# Fitting a helical minibinder to a dehydrogenase surface

A protein surface that mixes hydrocarbon with charged and polar groups poses a double problem. A partner gains by covering the nonpolar parts, but pays for each polar group it takes out of water and leaves unpaired. The target here, a 3-hydroxyacyl-CoA dehydrogenase C-terminal domain-containing protein from Obtectomera, spreads such a surface over several helices and loops.

Target sequence: MYPNYEKNGDASAKDIDVAMKLGAGIPMGPLELADFTGLDTKQAILNVMLQTTGDPVFKPIPLLDKMVKEGKYGRKTGEGIYNY

Starting minibinder, 79 residues: MSALELISELASDELDEFAEELEKVMSISPIKKAIKKLKKLEKDDSISDDKKKRIKDAIEILERAVAMYEMYMKIKNNQ

Co-folded model of the target and the binder:
């Protein structure tokens, strides 16, 4: 079953993930990877790292903030950047 | 207490979970190469604004993944 990407701008996400799989030879695209590793887990870690280091590389990612606020944590909830 | 020690105390379970899930899929070196390619694409004016927005999202996701994984390795190597 393909991820459903047609209604929520997921077509652009799919385009980037496909391009990176083919062009960089990675087995999973970046947006797919975010859903696989858990959006809520990633944001929790980033918050701790930003608070402890002050390094802007750990700034919250707006897309992940939005998804987590909506209860969309990725594969484990059936919804994230993609629908599963 | 150092930042490394504080992160270990506050987020080690979450960081372990993240690292274990990432290791199921790929190592960091291909991710760093992917970031370089995405940054070149972000600068390409022929790419639509919708795709550039998704490229920026992908870069942010991958850069944070690398930073978190490298922090995990620092904590692990200090033990």
């Amino acid at each position: 079953m393909y991820p459903n990407y047609e209604k929520n701008g997921d077509a652009s996400a799919k385009d980037i993930d496909v391009a990176m799989k083919l062009g960089a030879g990675i087995p999973m695209g970046p947006l797919e990877l975010a859903d696989f590793t858990g959006l809520d887990t990633k944001q929790a870690i980033l918050n701790v790292m930003l608070q402890t280091t002050g390094d802007p590389v750990f700034k919250p990612i707006p897309l992940l903030d939005k998804m987590v606020k909506e209860g969309k944590y990725g594969r484990k909830t059936g919804e994230g950047i993609y629908n599963y | 207490m150092s930042a490394l020690e504080l992160i270990s105390e506050l987020a080690s379970d979450e960081l372990d979970e993240f690292a274990e899930e990432l290791e199921k899929v790929m190592s960091i070196s291909p991710i760093k190469k992917a970031i370089k390619k995405l940054k070149k694409l972000e600068k390409d004016d022929s790419i639509s604004d919708d795709k550039k927005k998704r490229i920026k999202d992908a870069i942010e996701i991958l850069e944070r993944a690398v930073a978190m994984y490298e922090m995990y390795m620092k904590i692990k190597n200090n033990q």

All structures are computer models of the binder with its target, and all outcomes are predictions drawn from them, not measurements.

The binder's first helix runs along the target from Thr52 to Leu33, its second meets target Met20, Gly23 and Ala24, and its third crosses from target Ser12 to Phe58. Edits always name binder residues. Each trial is compared with the baseline, the best design so far, and its edits carry forward only where stated.

## The first helix and its neighbors

Trial 1, L10Q, leaves predicted affinity about the same, and the baseline stands. Glutamine lies against target Val48 as leucine does, which suggests that its methylene groups supply all the nonpolar surface this contact needs.

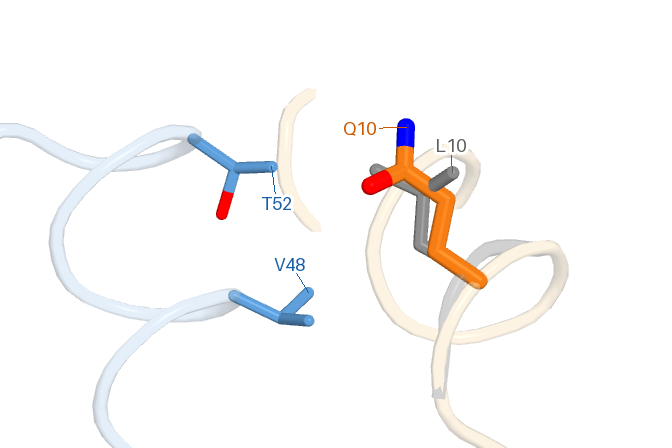
L10Q beside target Val48 and Thr52, with the old side chain gray, the new one orange and target residues blue. The close-ups each come from a single predicted structure, whose polar contacts are dashed; the text counts only contacts that most of the models share.

Trial 2, E21A, is favored by the calculation and becomes the baseline. The first-helix glutamate only grazes target Phe36 and Thr37, whereas alanine settles against both. Removing a carboxylate from beside an aromatic ring plausibly lowers the cost of shedding water, and alanine suits a helix. The gain comes even though binder Arg64 and Ala67 stop packing against target Val57.

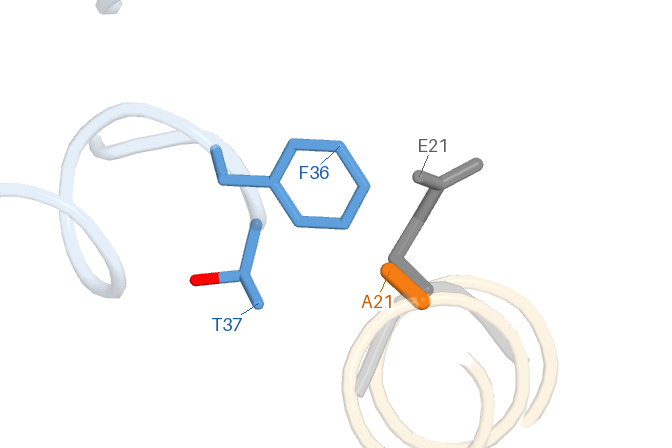
E21A with target Phe36 and Thr37.

In trial 3, A11G/L38R/L62G, predicted affinity decreases sharply. The original residues, one from each helix, cover target Val48, Met20 and Pro30, respectively. The variant cannot be placed reliably, so its contacts are unknown. Glycines remove packing surface and loosen helices, and arginine brings charge to a nonpolar contact, but the blame cannot be divided.

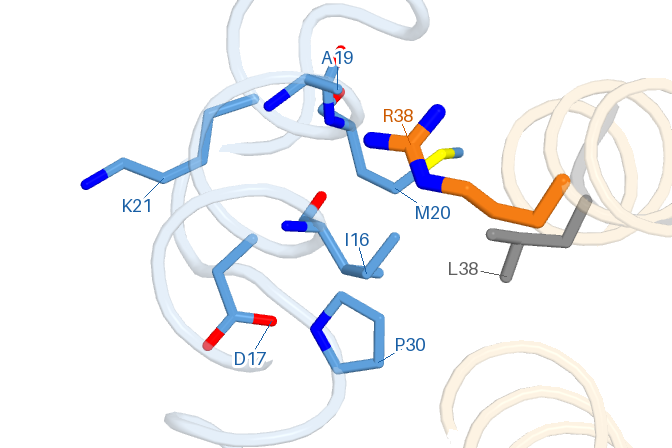
L38R, laid onto the earlier design's pose, near target Ile16, Met20 and Pro30.

Trial 4, L10I/A11R/M71L, is strongly disfavored. Binder Ile10 keeps target Val48 and adds Ile45, while Leu71 on the third helix keeps target Met49 and adds Phe58. Binder Arg11, however, finds no lasting partner in place of alanine's contact with Val48, and binder Ile7, Glu14 and Phe18 each lose packing. The first helix seems to be unseated, though no single edit is shown to cause this.

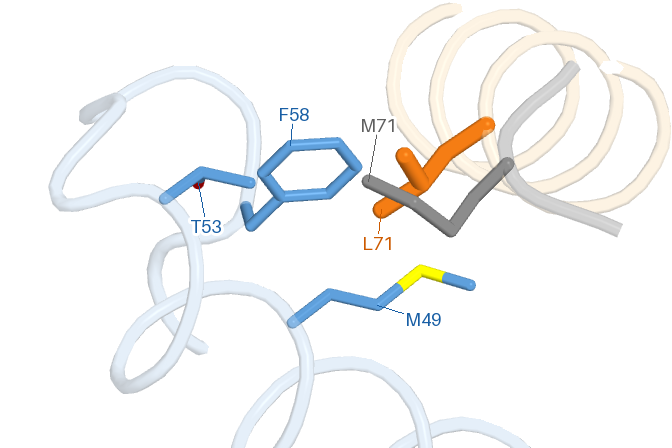
M71L among target Met49, Thr53 and Phe58.

## The second and third helices

Predicted affinity increases in trial 5, L10Q/R54T/M68I, and all three edits enter the baseline. Binder Gln10 stays on target Val48. On the third helix, Arg54 touches only target Ser12, while threonine also meets Tyr5 and Ile16. Binder Ile68 retains methionine's contacts with target Ile45, Leu46 and Met49 but leaves Lys42.

Hydrogen bonds also appear from the binder's Ile61 backbone to target Lys42, and from binder Glu17 to target Thr41. The shorter, branched side chains may let the helices sit closer. Since L10Q alone is neutral, the third-helix edits are the likelier source of the gain.

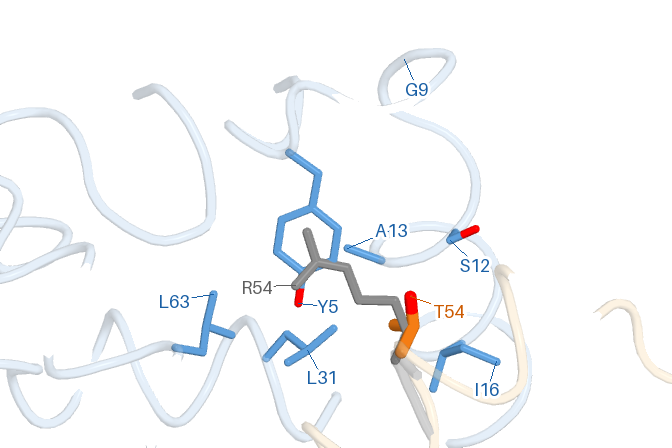
R54T with target Tyr5, Ser12, Ile16 and their neighbors.

Trial 6, L38N, is predicted to be harmful. This second-helix position still touches target Met20, but a small polar amide is probably a poorer partner for methionine than leucine is. Nearby contacts shift both ways: binder Lys37 gains a hydrogen bond to the backbone of target Gly23, while binder Lys51 loses its salt bridge to target Asp15.

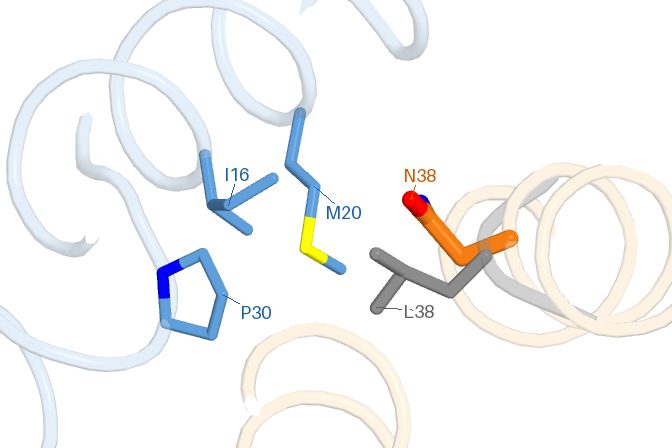
L38N beside target Ile16, Met20 and Pro30.

The calculation heavily disfavors trial 7, L22P/R64K/I68P. In the baseline, binder Leu22 covers target Leu33, binder Arg64 hydrogen-bonds to the backbone of target Val57 and Lys59, and binder Ile68 occupies the patch around target Leu46. No dependable arrangement emerges for the variant. Proline lacks the amide hydrogen a helix needs, so distortion of two helices is a likely cause, and the effect of lysine cannot be separated.

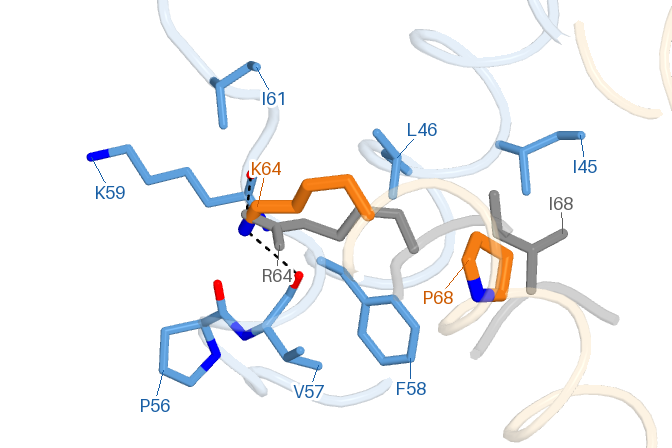
R64K and I68P near target Ile45, Leu46, Val57 and Lys59.

## The center of the site and its rim

Trial 8, L15Q/E17Q/L62W, brings a large decrease in predicted affinity. Binder Leu15 rests on target Ile45 and Met49, whereas glutamine merely brushes Ile45. Binder Gln17 loses glutamate's hydrogen bond to target Thr41. Tryptophan at position 62 reaches beyond target Pro30 to Met20, Ile26 and Gly29, but binder Lys37 leaves target Gly23 and Ala24. The indole may prop the surfaces apart, although the first-helix losses could matter as much.

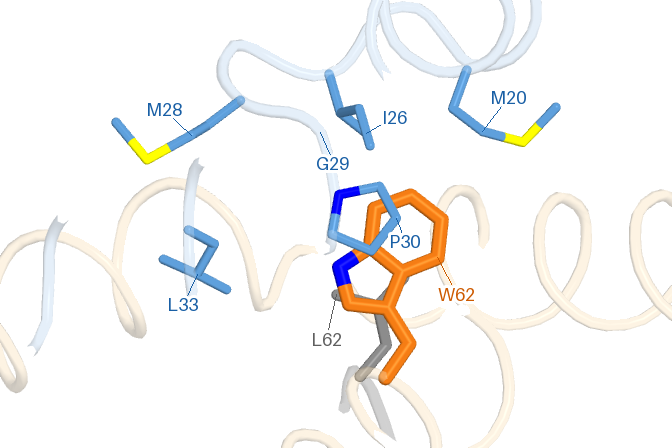
L62W among target Met20, Ile26, Gly29 and Pro30.

Trial 9, A65Y, is predicted to be very harmful. The third-helix alanine scarcely reaches target Lys42. Tyrosine packs against target Leu33, Thr37 and Lys42, and hydrogen-bonds to Thr37 and the Leu33 backbone, while binder Glu17 loses its bond to target Thr41. These contacts do not explain so large a penalty; fitting the ring in may impose strain.

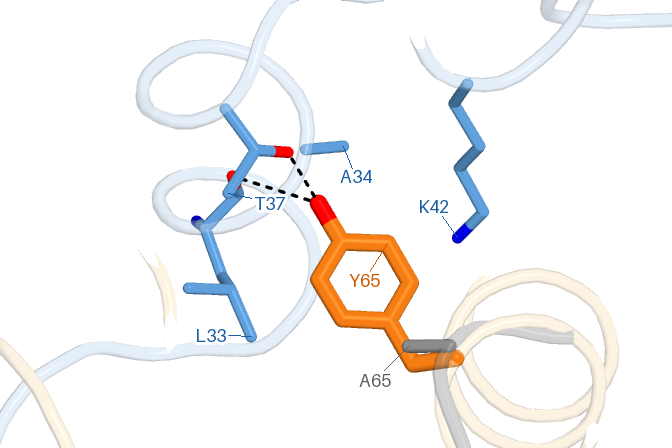
A65Y with target Leu33, Ala34, Thr37 and Lys42.

I61V, in trial 10, is predicted to be harmless but is not kept. Valine on the third helix preserves the packing against target Ala34 and the backbone hydrogen bond to target Lys42, and trades target Leu64 for the target's own Ile61. Either branched hydrocarbon appears adequate.

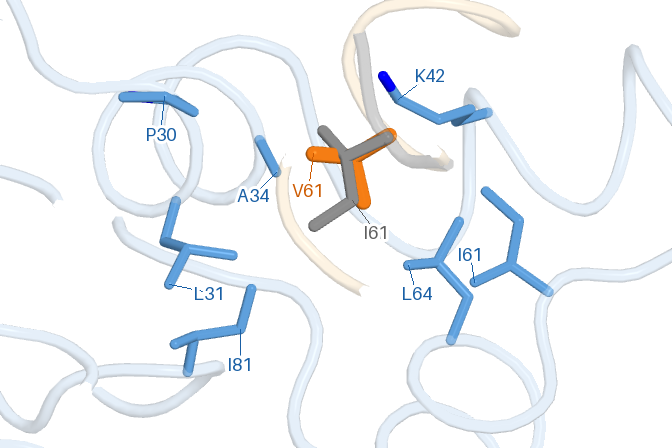
I61V near target Ala34, Lys42, Ile61 and Leu64.

Trial 11, T54R, makes little difference to predicted affinity, so threonine stays. The restored arginine touches target Ser12 and gives up Tyr5 and Ile16. Threonine's extra contacts thus seem to count for little. By elimination, M68I becomes the likeliest contributor in trial 5, although it is not tested alone.

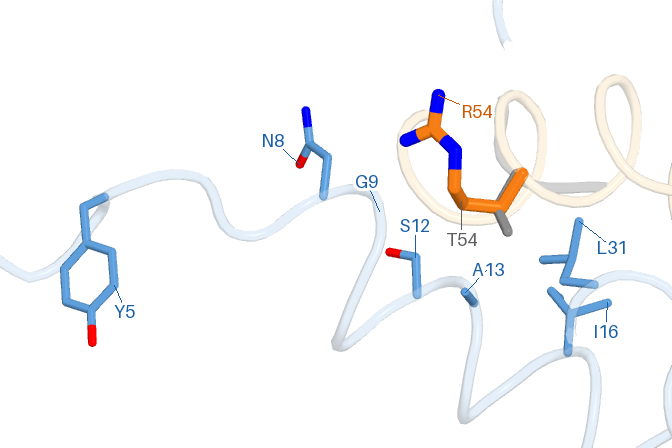
T54R beside target Tyr5, Ser12 and Ile16.

## Around the target's Ile26 loop and Phe36

With A34F, in trial 12, predicted affinity decreases steeply. Alanine on the second helix lies just within reach of target Met20, Ala24 and Ile26. Phenylalanine presses against target Met20, Ile26, Gly29 and Pro30, while binder Met26 loses target Pro27 and binder Lys37 loses target Gly23 and Ala24. The resemblance to the tryptophan of trial 8 suggests that a ring enters this space only by displacing its neighbors.

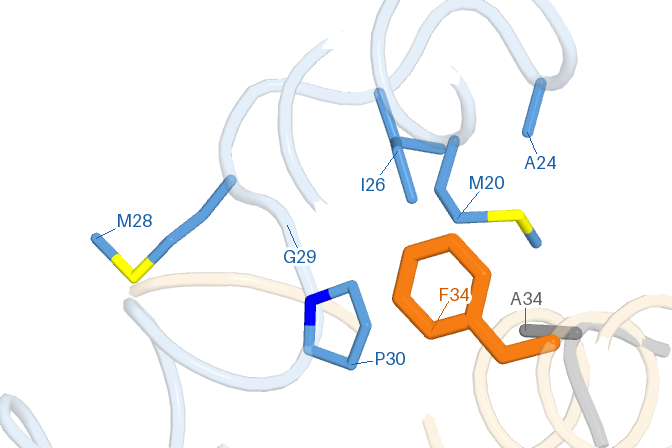
A34F among target Met20, Ile26, Gly29 and Pro30.

The calculation is indifferent to trial 13, A21L, and alanine remains. Leucine covers the same target residues, Phe36 and Thr37, while the hydrogen bond from binder Glu17 to target Thr41 lapses. As both nonpolar residues serve, the gain in trial 2 probably owes more to removing glutamate than to small size.

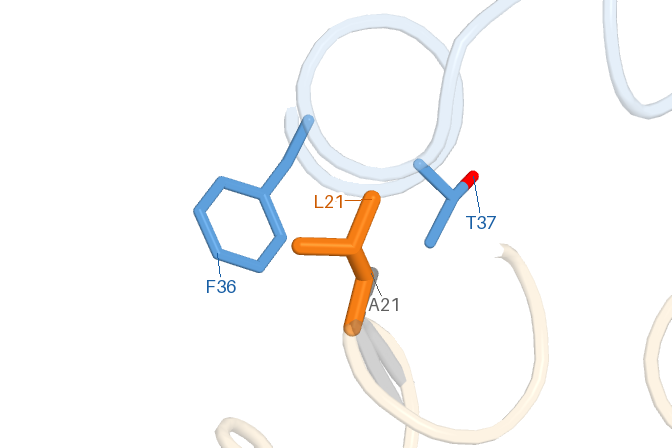
A21L with target Phe36 and Thr37.

Trial 14, M26E, is disfavored by the calculation. Methionine, in the loop after the binder's first helix, lies across target Ile26, Pro27 and Met28. Glutamate exchanges that packing for a hydrogen bond to the Met28 backbone and a contact with target Leu33. The bond apparently does not repay the lost nonpolar cover and the cost of desolvating a charge.

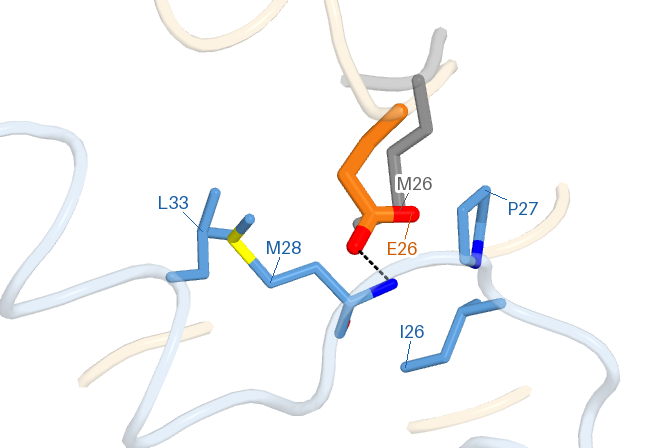
M26E beside target Ile26, Pro27, Met28 and Leu33.

## Along the flanks of the helices

Trial 15, D50E/T54R/D57N, is predicted to do substantial harm. On the third helix, Glu50 loses aspartate's light touch on target Asn8 and Ser12, and Arg54 keeps only Ser12. Binder Asn57 stays against target Leu63 but lacks aspartate's hydrogen bond to target Tyr5. The salt bridge from binder Lys51 to target Asp15 also disappears. Because T54R alone is neutral, suspicion falls on the aspartate replacements, perhaps in combination with it.

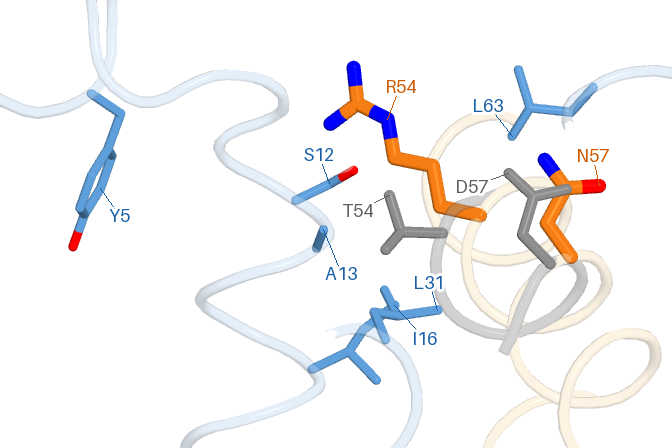
T54R and D57N near target Tyr5, Ser12, Ile16 and Leu63.

In trial 16, A11Y is strongly disfavored by the calculation. Tyrosine keeps alanine's contact with target Val48 and adds Ala44, but binder Ile7, Gln10 and Glu17 lose interactions with target Thr52, Val48 and Thr41, respectively. A bulky residue here seems to disturb the seating of the first helix, as arginine may in trial 4.

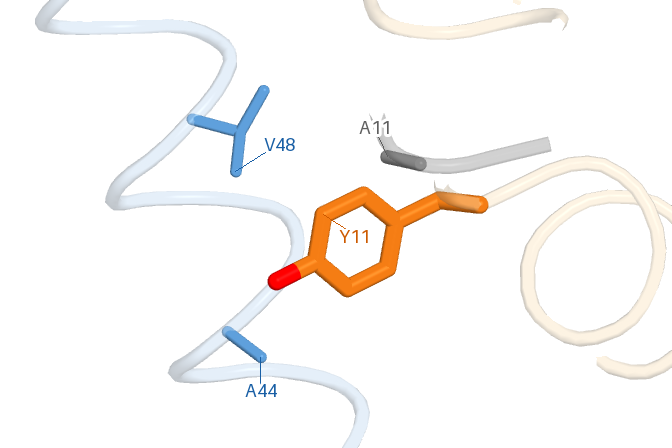
A11Y with target Ala44 and Val48.

Predicted affinity decreases in trial 17, T54K. Lysine retains target Ser12 and Ile16, drops Tyr5, and adds Ala13 and Leu31. Positive charge alone cannot be the reason, since arginine is tolerated, and arginine loses Tyr5 too. Lysine may instead carry its charge into more nonpolar surroundings, which arginine avoids.

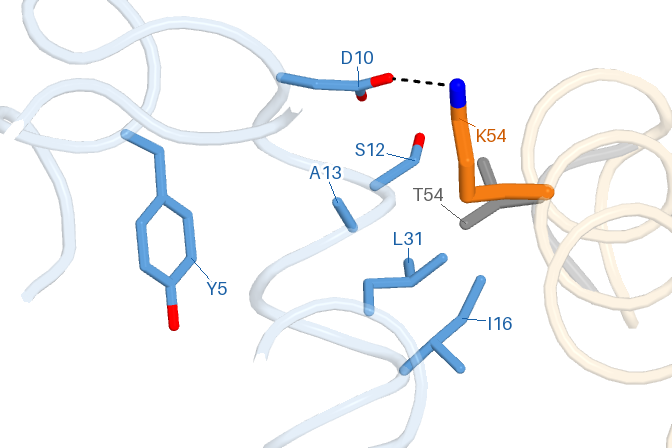
T54K among target Tyr5, Ser12, Ala13, Ile16 and Leu31.

Trial 18, A65D, is predicted to be helpful and joins the baseline. Where alanine hardly meets target Lys42, aspartate forms a salt bridge with it. The lysine gives up its hydrogen bond to the binder's Ile61 backbone, and binder Ile61 replaces Glu60 against the target's Ile61. A short acid plausibly answers this charge without the bulk of the tyrosine in trial 9.

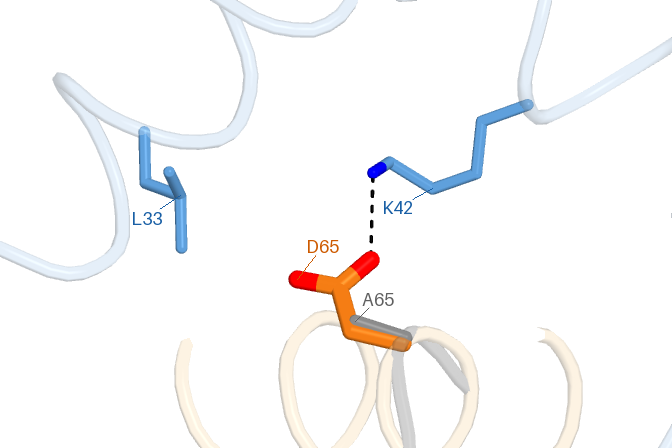
A65D with target Leu33 and Lys42.

Trial 19, E14K/K37R/M71I, leaves predicted affinity essentially level and is not adopted. Binder Lys14 adds target Ala44 to the existing Ile45 contact, and binder Arg37 adds target Met20 to Gly23 and Ala24. Binder Ile71 keeps target Met49 but loses Phe58, and binder Leu15 slips off Met49. The edits may each be mild, or their effects may cancel.

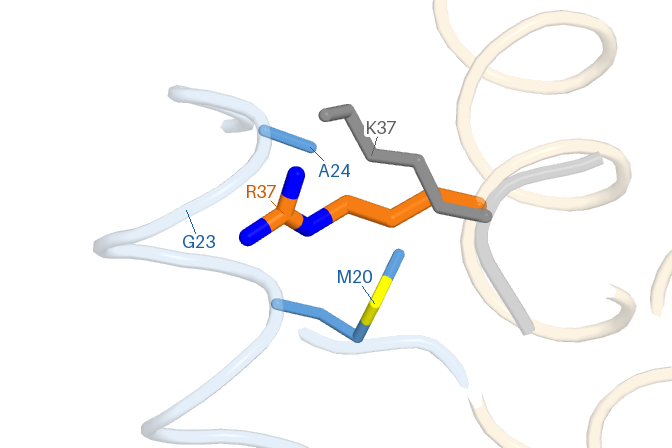
K37R beside target Met20, Gly23 and Ala24.

## The whole interface

The best design carries L10Q/E21A/R54T/A65D/I68 changes, the last being M68I. The calculation favors it greatly over the start and models its interface with confidence.

Final sequence: MSALELISEQASDELDEFAEALEKVMSISPIKKAIKKLKKLEKDDSISDDKKKTIKDAIEILERDVAIYEMYMKIKNNQ

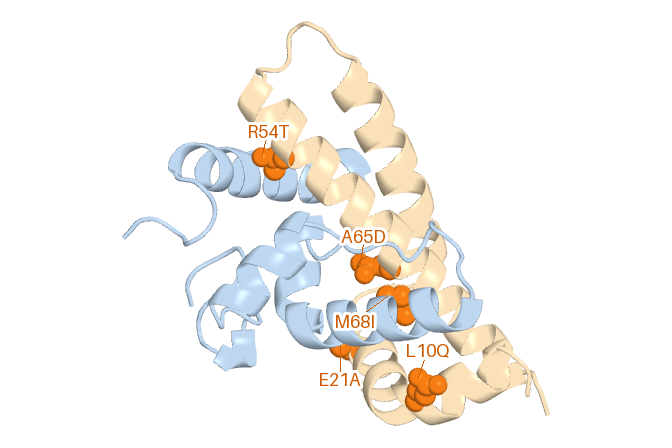
The final complex, with the target pale blue, the binder pale orange and the side chains that differ from the start as orange spheres.

The predictions favor nonpolar cover for the target's nonpolar patches. Single edits support this for binder Leu38 on target Met20 and binder Met26 on the target's Ile26 loop. Binder Leu15, Ile68 and Met71 cover the region around target Ile45, Met49 and Phe58, though evidence for them comes only from combined edits. Binder position 21 accepts alanine or leucine in preference to glutamate, and position 61 accepts isoleucine or valine.

Polar groups are favored where they have a well-matched partner, most clearly binder Asp65 opposite target Lys42. The best model also pairs binder Glu17 with target Thr41 and Lys76, binder Asp50, Lys51 and Asp57 with target Asn8, Asp15 and Tyr5, respectively, and binder Arg64 with the backbone of target Val57 and Lys59, although their separate worth is untested. Binder position 54 tolerates threonine or arginine better than lysine.

The predictions argue against aromatic bulk at binder positions 11, 34 and 65, with alanine preferred at the first two, and less directly against glycine or proline within the helices. On this target, they favor side chains that suit the local chemistry and fit the available space over those that simply touch more of it.